Researcher: The target is Darcynin 1 from Pseudomonadota, possibly a single domain of it, and the binder is an antibody Fv. Where do they meet?

Target sequence: MITVFVLLKTTREWLRLERSERNRIADTVLSTVLPDNKVTLRMFDAEAFTTKCTDVAMFEAEDMESFYFAIERLRDSELITKPYFEMVDIIPSLENGYKAFEKAS

Starting antibody: VH: QVQLVQSGAEVKKPGSSVKVSCKASGGNVDSDYIHWVRQAPGQGLEWMGEIVLATGVTDYNQRFKGRVTITADESTSTAYMELSSLRSEDTAVYYCARERIMLRLSKINIWGQGTLVTVSS VL: DIVMTQTPLSLSVTPGQPASISCRSSQSLVNIKGITRLHWYLQKPGQSPQLLIYEGSNRYSGVPDRFSGSGSGTDFTLKISRVEAEDVGVYYCMQSFETPLTFGQGTKLEIK

Structure prediction before any mutation:
């Protein structure tokens, strides 16, 4: 199980869309990116706390391959290619990694 | 923290117009909707329309077709709602409210204090 | 336009007792990924509306855990497990699935 934080920032192209169009695009893209339960996604609001991004996407994946497939689908999607969002950073993480290291030593 | 501060109460005659302002302070709202919602005395909430501050893109409730105009001044973080051809039925408290534009999650979470508009002959 | 219908329109509740408010929409507010475009607001006497629950079941920051939202499709419920004096006001459901955004008629909650 790996956790990857993807930092996303809205573009003016996204902000120019009508509400119904944004909803439809988001639903379509997220269905394409997450076709099964091998990767799950939680979204977090970041705009109030930083100017670097608007959204934090927390992906939880069974393994790196599952995440790699999800991120490639995201990179190919309209969300990134139009662009509607800028992919600001991708931050792989291990929950409690230092505790696991201490236990192994 | 973001706050929405509205212009003061107004008394208007039938057939005239009113323009209510809504200024965002304490944060950046450029990527947000500002919504306008009214409440007649003793009545429920009625959505009038929305604007994206950064782009000026609007959408209106057809009930108000031709009478409501929503504008924004991005440089001052201020939205305006103008209601024309006023009738006594337009007597209400007018609220502005903020909704953040995001990929998925959406919520109207911050409301202005309200502006009472009284239309009387 | 999506019609939002609330029941009951008023409630009188003894402090410490539960309360339940229903909201029905004229069409589904849930997309194929399970995202619910239904929200709950409280308007206390003399105040602006305040957000309680967003997207069906998410409590907004600072909202006590005695408030919960549930439901799916066209039928939604706001529950208060133990009503307190500060809960007095009018409760509204609202949909953001499409414009025009629409509210229920409101449910006035009073303390007995």
């Amino acid at each position: 199980m790996i956790t990857v934080f993807v930092l996303l920032k809205t573009t003016r192209e996204w902000l120019r869309l009508e509400r119904s169009e944004r909803n439809r695009i988001a639903d379509t893209v997220l269905s394409t990116v997450l076709p099964d339960n091998k990767v799950t996604l939680r979204m977090f609001d970041a705009e109030a706390f930083t100017t670097k991004c608007t959204d934090v996407a927390m992906f939880e994946a069974e393994d790196m391959e599952s995440f790699y497939f999800a991120i490639e689908r995201l990179r190919d999607s309209e969300l990134i290619t139009k662009p509607y969002f800028e992919m600001v950073d991708i931050i792989p993480s291990l929950e409690n990694g230092y505790k696991a290291f201490e236990k192994a030593s | 923290q973001v706050q929405l501060v509205q212009s003061g109460a107004e008394v208007k005659k039938p057939g005239s117009s009113v323009k209510v302002s809504c200024k965002a302070s304490g944060g950046n709202v450029d990527s947000d909707y500002i919504h306008w919602v009214r409440q007649a005395p003793g009545q429920g909430l009625e959505w009038m329309g929305e604007i994206v501050l950064a782009t000026g893109v609007t959408d209106y409730n057809q009930r108000f077709k031709g009478r409501v105009t929503i504008t924004a001044d991005e440089s001052t973080s201020t939205a305006y709602m103008e209601l024309s051809s006023l009738r006594s039925e337009d007597t209400a408290v007018y609220y502005c409210a903020r909704e953040r534009i995001m990929l998925r999650l959406s919520k109207i979470n911050i409301w202005g204090q309200g502006t009472l508009v009284t239309v009387s002959s | 336009d999506i019609v939002m219908t609330q029941t009951p329109l008023s409630l009188s509740v003894t402090p410490g007792q539960p309360a339940s408010i229903s909201c029905r929409s004229s069409q589904s507010l849930v997309n194929i990924k399970g995202i619910t475009r239904l929200h709950w607001y409280l308007q206390k006497p003399g105040q602006s509306p305040q957000l309680l629950i967003y997207e069906g079941s998410n409590r907004y920051s600072g909202v006590p855990d005695r408030f919960s939202g549930s439901g799916s499709g066209t039928d939604f419920t706001l529950k208060i497990s133990r009503v307190e004096a500060e809960d007095v006001g009018v409760y509204y459901c609202m949909q953001s699935f499409e414009t025009p955004l629409t509210f229920g008629q409101g449910t006035k909650l009073e303390i007995k």

Modeller: The site is largely helical, with some strand and loop. It includes basic R19 and R22, acidic D45, E47 and D55, and hydrophobic W14, M43, L79 and F85. All structures and binding effects here are computed, so experiments might disagree. Numbering is sequential along each chain; antibody residues are marked heavy or light, and the rest are the target's. Each variant is compared with the parent sequence, the best design so far.

Researcher: What is the net effect of heavy I101F with heavy M102E? The isoleucine rests against L15 and R22, the methionine against D45 and D55.

Modeller: A predicted net loss in binding, so the parent sequence stays. The variant cannot be placed reliably, leaving no contacts to explain why.

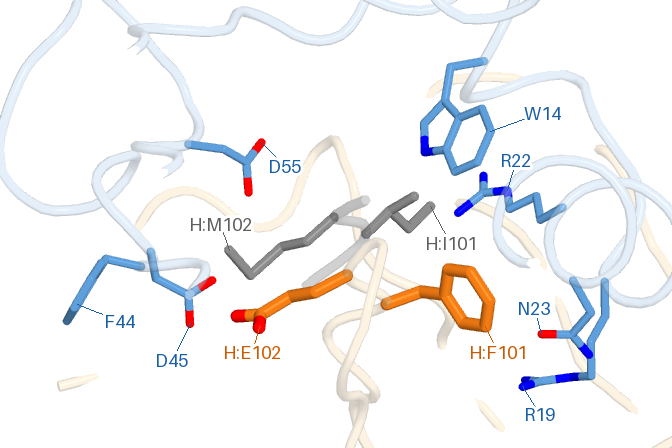
Heavy I101F and M102E near target R22, D45 and D55, with old side chains gray, new ones orange and target residues blue. In every panel, a dashed line is a polar contact in that particular model; the discussion ignores those that don't recur across predictions.

Researcher: Is heavy Y33Q with light R37Q favourable? The tyrosine lies against R19 and R22, hydrogen bonding to the latter; the light-chain arginine grazes N23.

Modeller: Neutral in the prediction, so neither is kept. Heavy Q33 retains the R22 bond, suggesting the ring is dispensable, while light Q37 has no lasting contact. Heavy S31 gains a bond to T10, but light N31 loses D27.

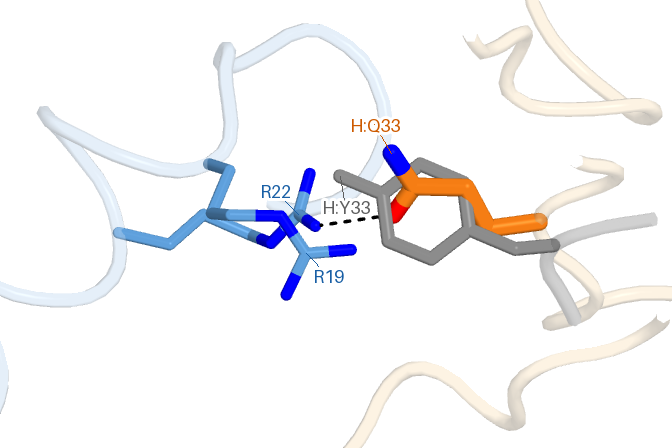
Heavy Y33Q beside target R19 and R22.

Researcher: What happens with heavy I101F and light F97Y? The isoleucine contacts L15 and R22, and the original phenylalanine just reaches N23.

Modeller: Predicted binding decreases, and both are dropped. No dependable pose emerges. Heavy I101F is common to both losses, so its bulk is suspect, though its effect is not isolated.

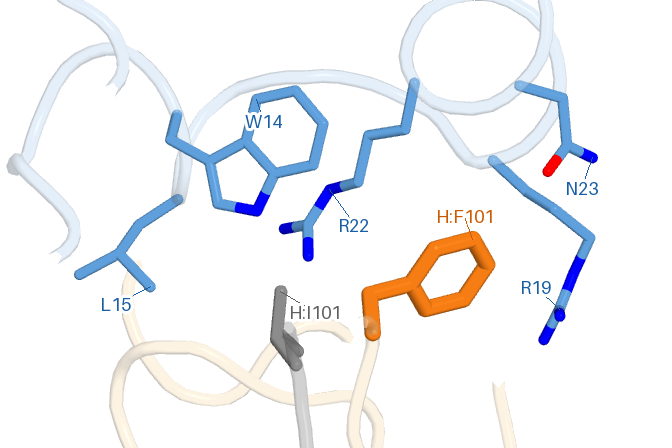
Heavy I101F near target L15, R19 and R22.

Researcher: Is heavy Y33E with light L101F better, worse or the same? The tyrosine meets R19 and R22, while the leucine only brushes R19.

Modeller: Better, as modelled, and both enter the parent sequence. Heavy E33 forms salt bridges with R19 and R22, and light F101 settles against R19. Acids complement arginine's charge and aromatic rings suit its flat end, so either mutation could contribute.

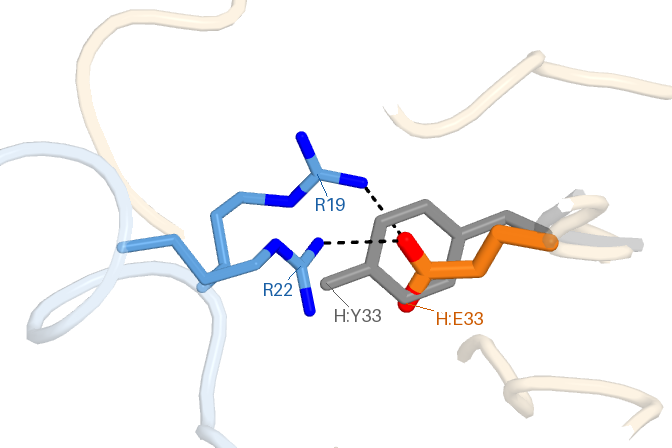
Heavy Y33E with target R19 and R22.

Researcher: Should heavy E99R and R100S go into affinity maturation? The original residues form salt bridges with R19 and E47, respectively.

Modeller: No; they are predicted to undermine binding severely. The pose is uncertain, but removing those charge pairs and placing a positive charge near R19 is a plausible cause.

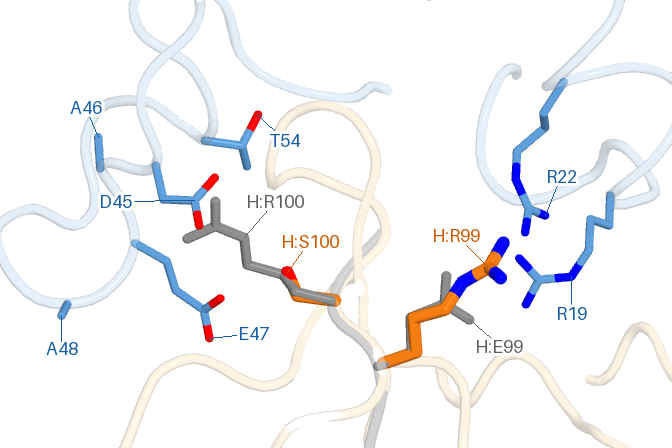
Heavy E99R and R100S, laid onto the earlier design's pose, near target R19, D45 and E47.

Researcher: Heavy R104 has no consistent target contact. What is the net effect of heavy R104T?

Modeller: A computed net gain in binding, and it is carried forward. Threonine lightly touches L30 and M43, while heavy N28 and S31 pick up contacts with E47. A small, uncharged residue probably sits more comfortably beside that hydrophobic surface.

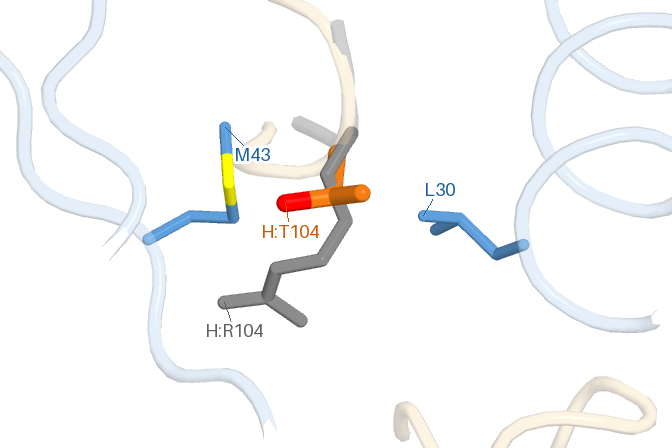
Heavy R104T beside target L30 and M43.

Researcher: Heavy D30 skims L15 and E47. Is heavy D30E a favourable change?

Modeller: It is predicted to be neutral, so aspartate stays. Glutamate only grazes L15, and lengthening an acid at the interface's edge apparently matters little.

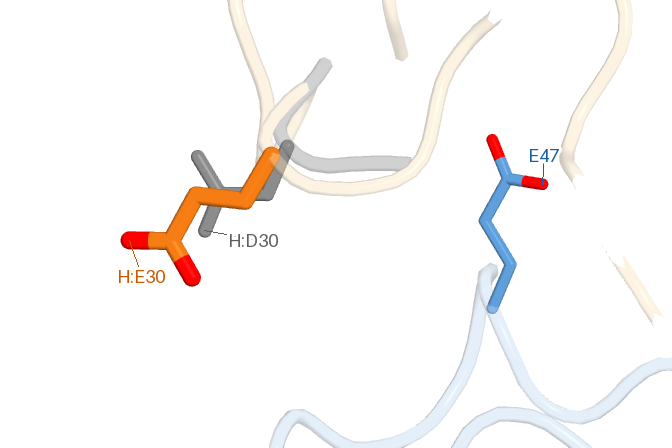
Heavy D30E near target E47.

Researcher: Heavy M102 lies along D45 and D55. What happens with heavy M102N?

Modeller: Predicted binding stays put, and methionine remains. Asparagine hydrogen bonds to D45, but heavy R100 loses its salt bridge there, so the effects may cancel.

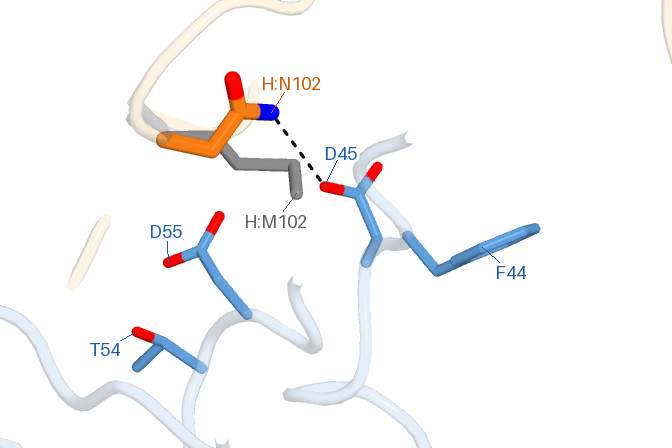
Heavy M102N with target D45 and D55.

Researcher: How does heavy I101F with heavy L103I compare with the parent sequence? Heavy I101 touches L15 and R22. Heavy L103 nestles among W14, A26, M43, L79 and F85, its backbone bonded to D55.

Modeller: Far worse in predicted binding, so both are discarded. Heavy F101 keeps R22 but loses L15, and heavy I103 retains only M43 and F85. Isoleucine branches closer to the backbone and may fill the pocket poorly, though either mutation could be responsible.

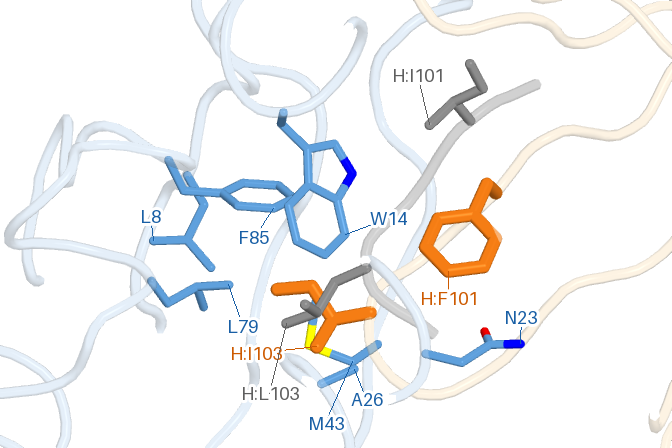
Heavy L103I and I101F among target W14, A26, M43, L79 and F85.

Researcher: Light F101 leans on R19. Does light F101G belong in affinity maturation?

Modeller: No; it is expected to weaken binding. Glycine has no side chain to reach R19, and contacts from heavy S31 to E47 and light K33 to L30 also disappear. The ring probably provides useful packing.

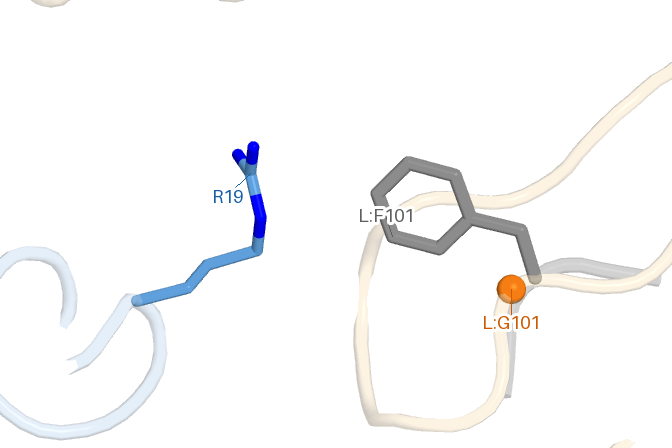
Light F101G beside target R19.

Researcher: What is the net effect of heavy L103V alone, replacing the leucine in the pocket around W14 and F85?

Modeller: A net loss in modelled binding, so leucine stays. Valine keeps M43, F85 and the backbone bond to D55, but loses W14, A26 and L79. It seems too short to fill the space.

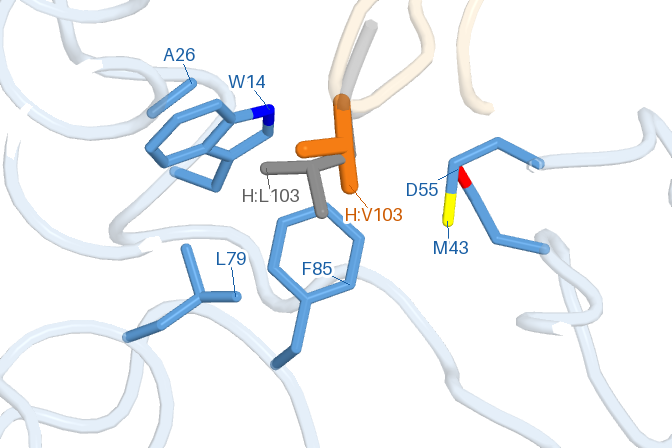
Heavy L103V with target W14, A26, M43, D55, L79 and F85.

Researcher: Is heavy R100K with light K33L favourable? Heavy R100 pairs with the acids D45 and E47, and light K33 rests on L30.

Modeller: Yes, favourable by prediction, and both join the parent sequence. Heavy K100 preserves the salt bridges, and light L33 covers D27 and L30. Heavy R98 also gains a bridge to E47, and heavy T104 settles against M43. Added packing with charge pairing intact may explain the gain, but neither mutation can be credited alone.

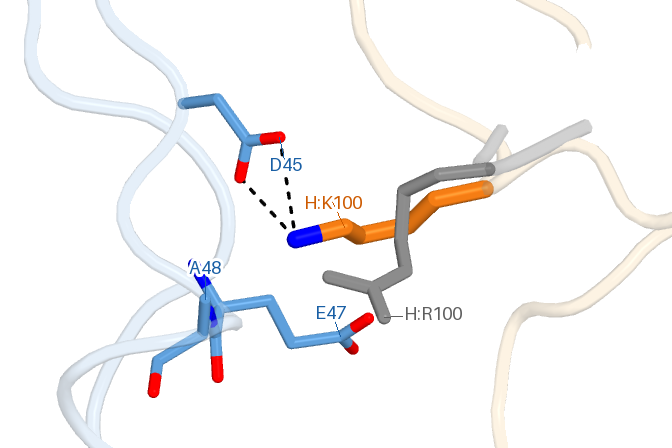
Heavy R100K near target D45 and E47.

Researcher: What happens with light I32R and L33N? Both original residues contact D27, and the leucine also meets L30.

Modeller: Computed binding holds steady, and neither is adopted. Light R32 hydrogen bonds to T28, and light N33 to target S31 and the backbone of D27. Polar bonds appear to compensate for lost packing.

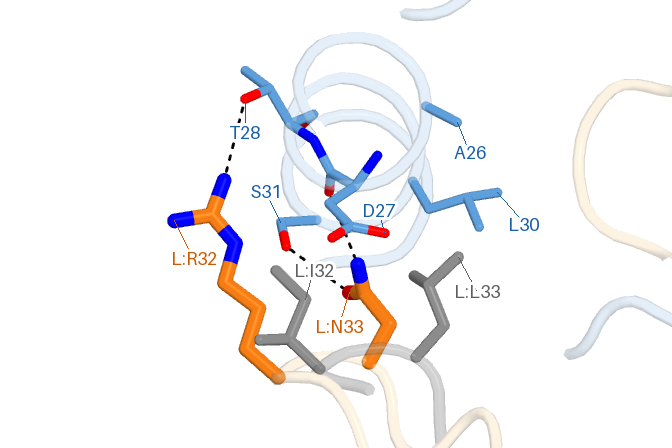
Light I32R and L33N along target D27, T28, L30 and S31.

Researcher: Is heavy L103Y with light I32L better, worse or the same? Heavy L103 occupies the hydrophobic pocket, now including L30, and light I32 touches D27.

Modeller: Much worse, as predicted, so the parent sequence stands. Light L32 still touches D27. Heavy Y103 bonds to the backbones of A26 and L30 but gives up W14, M43 and the D55 bond. A poor fit for the larger, polar ring is the likelier cause.

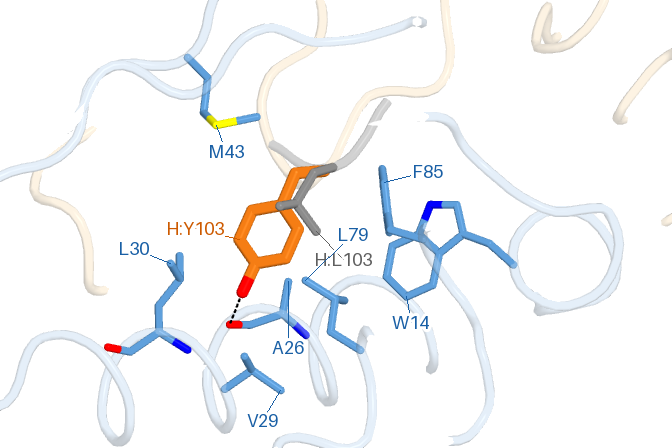
Heavy L103Y among target W14, A26, L30, M43, L79 and F85.

Researcher: Heavy E33 forms salt bridges with R19 and R22. Should heavy E33Q go into affinity maturation?

Modeller: Optional; predicted binding seems unaffected, and glutamate stays. Glutamine hydrogen bonds to the same arginines, so the charge appears unnecessary. This hints that light L101F mattered more in the earlier pairing with heavy Y33E.

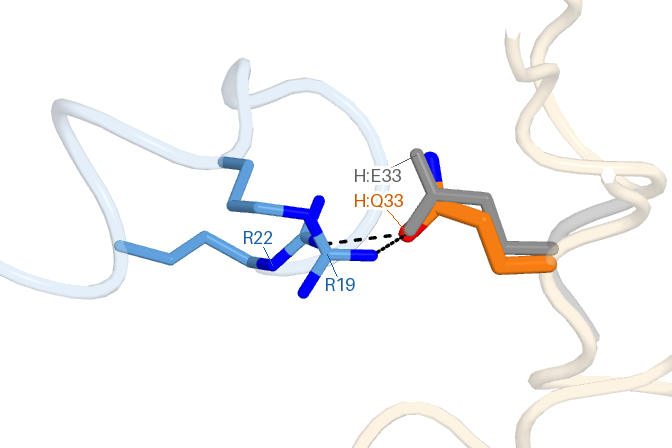
Heavy E33Q beside target R19 and R22.

Researcher: Heavy E99 makes a salt bridge with R19. What is the net effect of heavy E99D?

Modeller: A large net loss in predicted binding, so glutamate is retained. Aspartate still bridges to R19, so the local contact does not explain it. Elsewhere some contacts form, while heavy R98 loses E47, heavy L103 loses L30 and light L33 loses D27. The shorter side chain may pull the loop out of position.

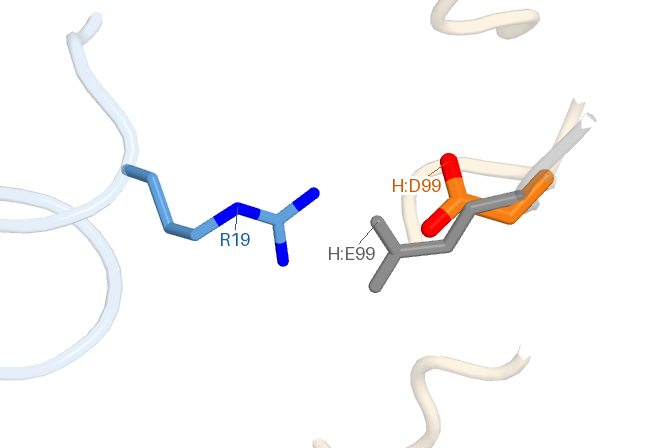
Heavy E99D with target R19.

Researcher: What happens with heavy I101P and light N31L? The isoleucine sits against L15 and R22, and the asparagine now only brushes D27.

Modeller: Predicted binding falls sharply, and neither is kept. Heavy P101 retains L15 and R22, and light L31 meets N23 and D27. However, heavy T55 loses its bond to the L15 backbone, heavy V57 loses E18 and heavy L103 loses L30. Proline may distort the loop, although the light mutation cannot be excluded.

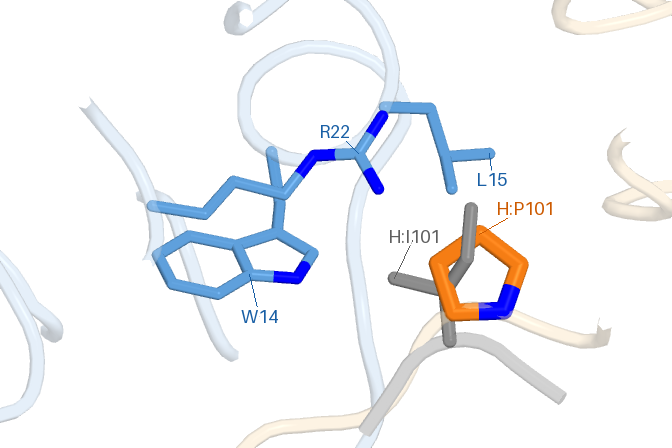
Heavy I101P near target W14, L15 and R22.

Researcher: Which design is best overall?

Modeller: The one carrying heavy Y33E, R100K and R104T with light K33L and L101F. It is predicted to bind far better than the start, and its interface is modelled with confidence.

Final antibody: VH: QVQLVQSGAEVKKPGSSVKVSCKASGGNVDSDEIHWVRQAPGQGLEWMGEIVLATGVTDYNQRFKGRVTITADESTSTAYMELSSLRSEDTAVYYCAREKIMLTLSKINIWGQGTLVTVSS VL: DIVMTQTPLSLSVTPGQPASISCRSSQSLVNILGITRLHWYLQKPGQSPQLLIYEGSNRYSGVPDRFSGSGSGTDFTLKISRVEAEDVGVYYCMQSFETPFTFGQGTKLEIK

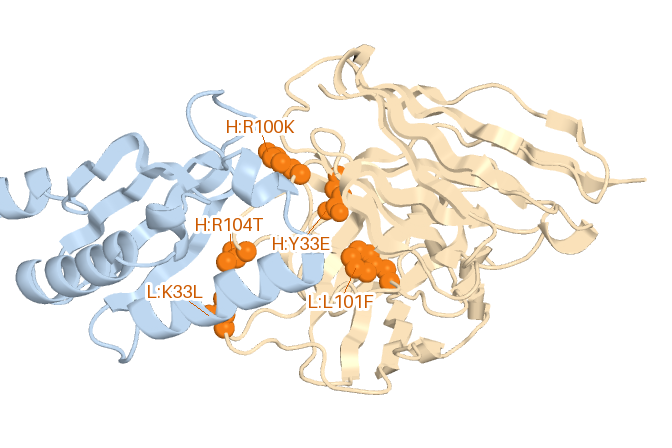
The whole final complex, with the target pale blue, the antibody pale orange and side chains that differ from the start as orange spheres.

Researcher: What does this target want from a binder?

Modeller: The predictions favour a closely fitted heavy CDR3. That means glutamate at heavy 99 facing R19, a positive residue at heavy 100 facing D45 and E47, and leucine at heavy 103 in the pocket lined by W14, A26, L30, M43, L79 and F85. Small, neutral threonine suits heavy 104. Isoleucine is the safest choice at heavy 101, although its replacements always come with another mutation.

Around R19 and R22, they favour an aromatic ring at light 101 and accept glutamate or glutamine at heavy 33. Heavy 30 and 102 and light 32 and 33 allow some variation. They argue against shortening or reversing the acid at heavy 99, putting phenylalanine or proline at heavy 101, reshaping the leucine at heavy 103, or removing the side chain at light 101.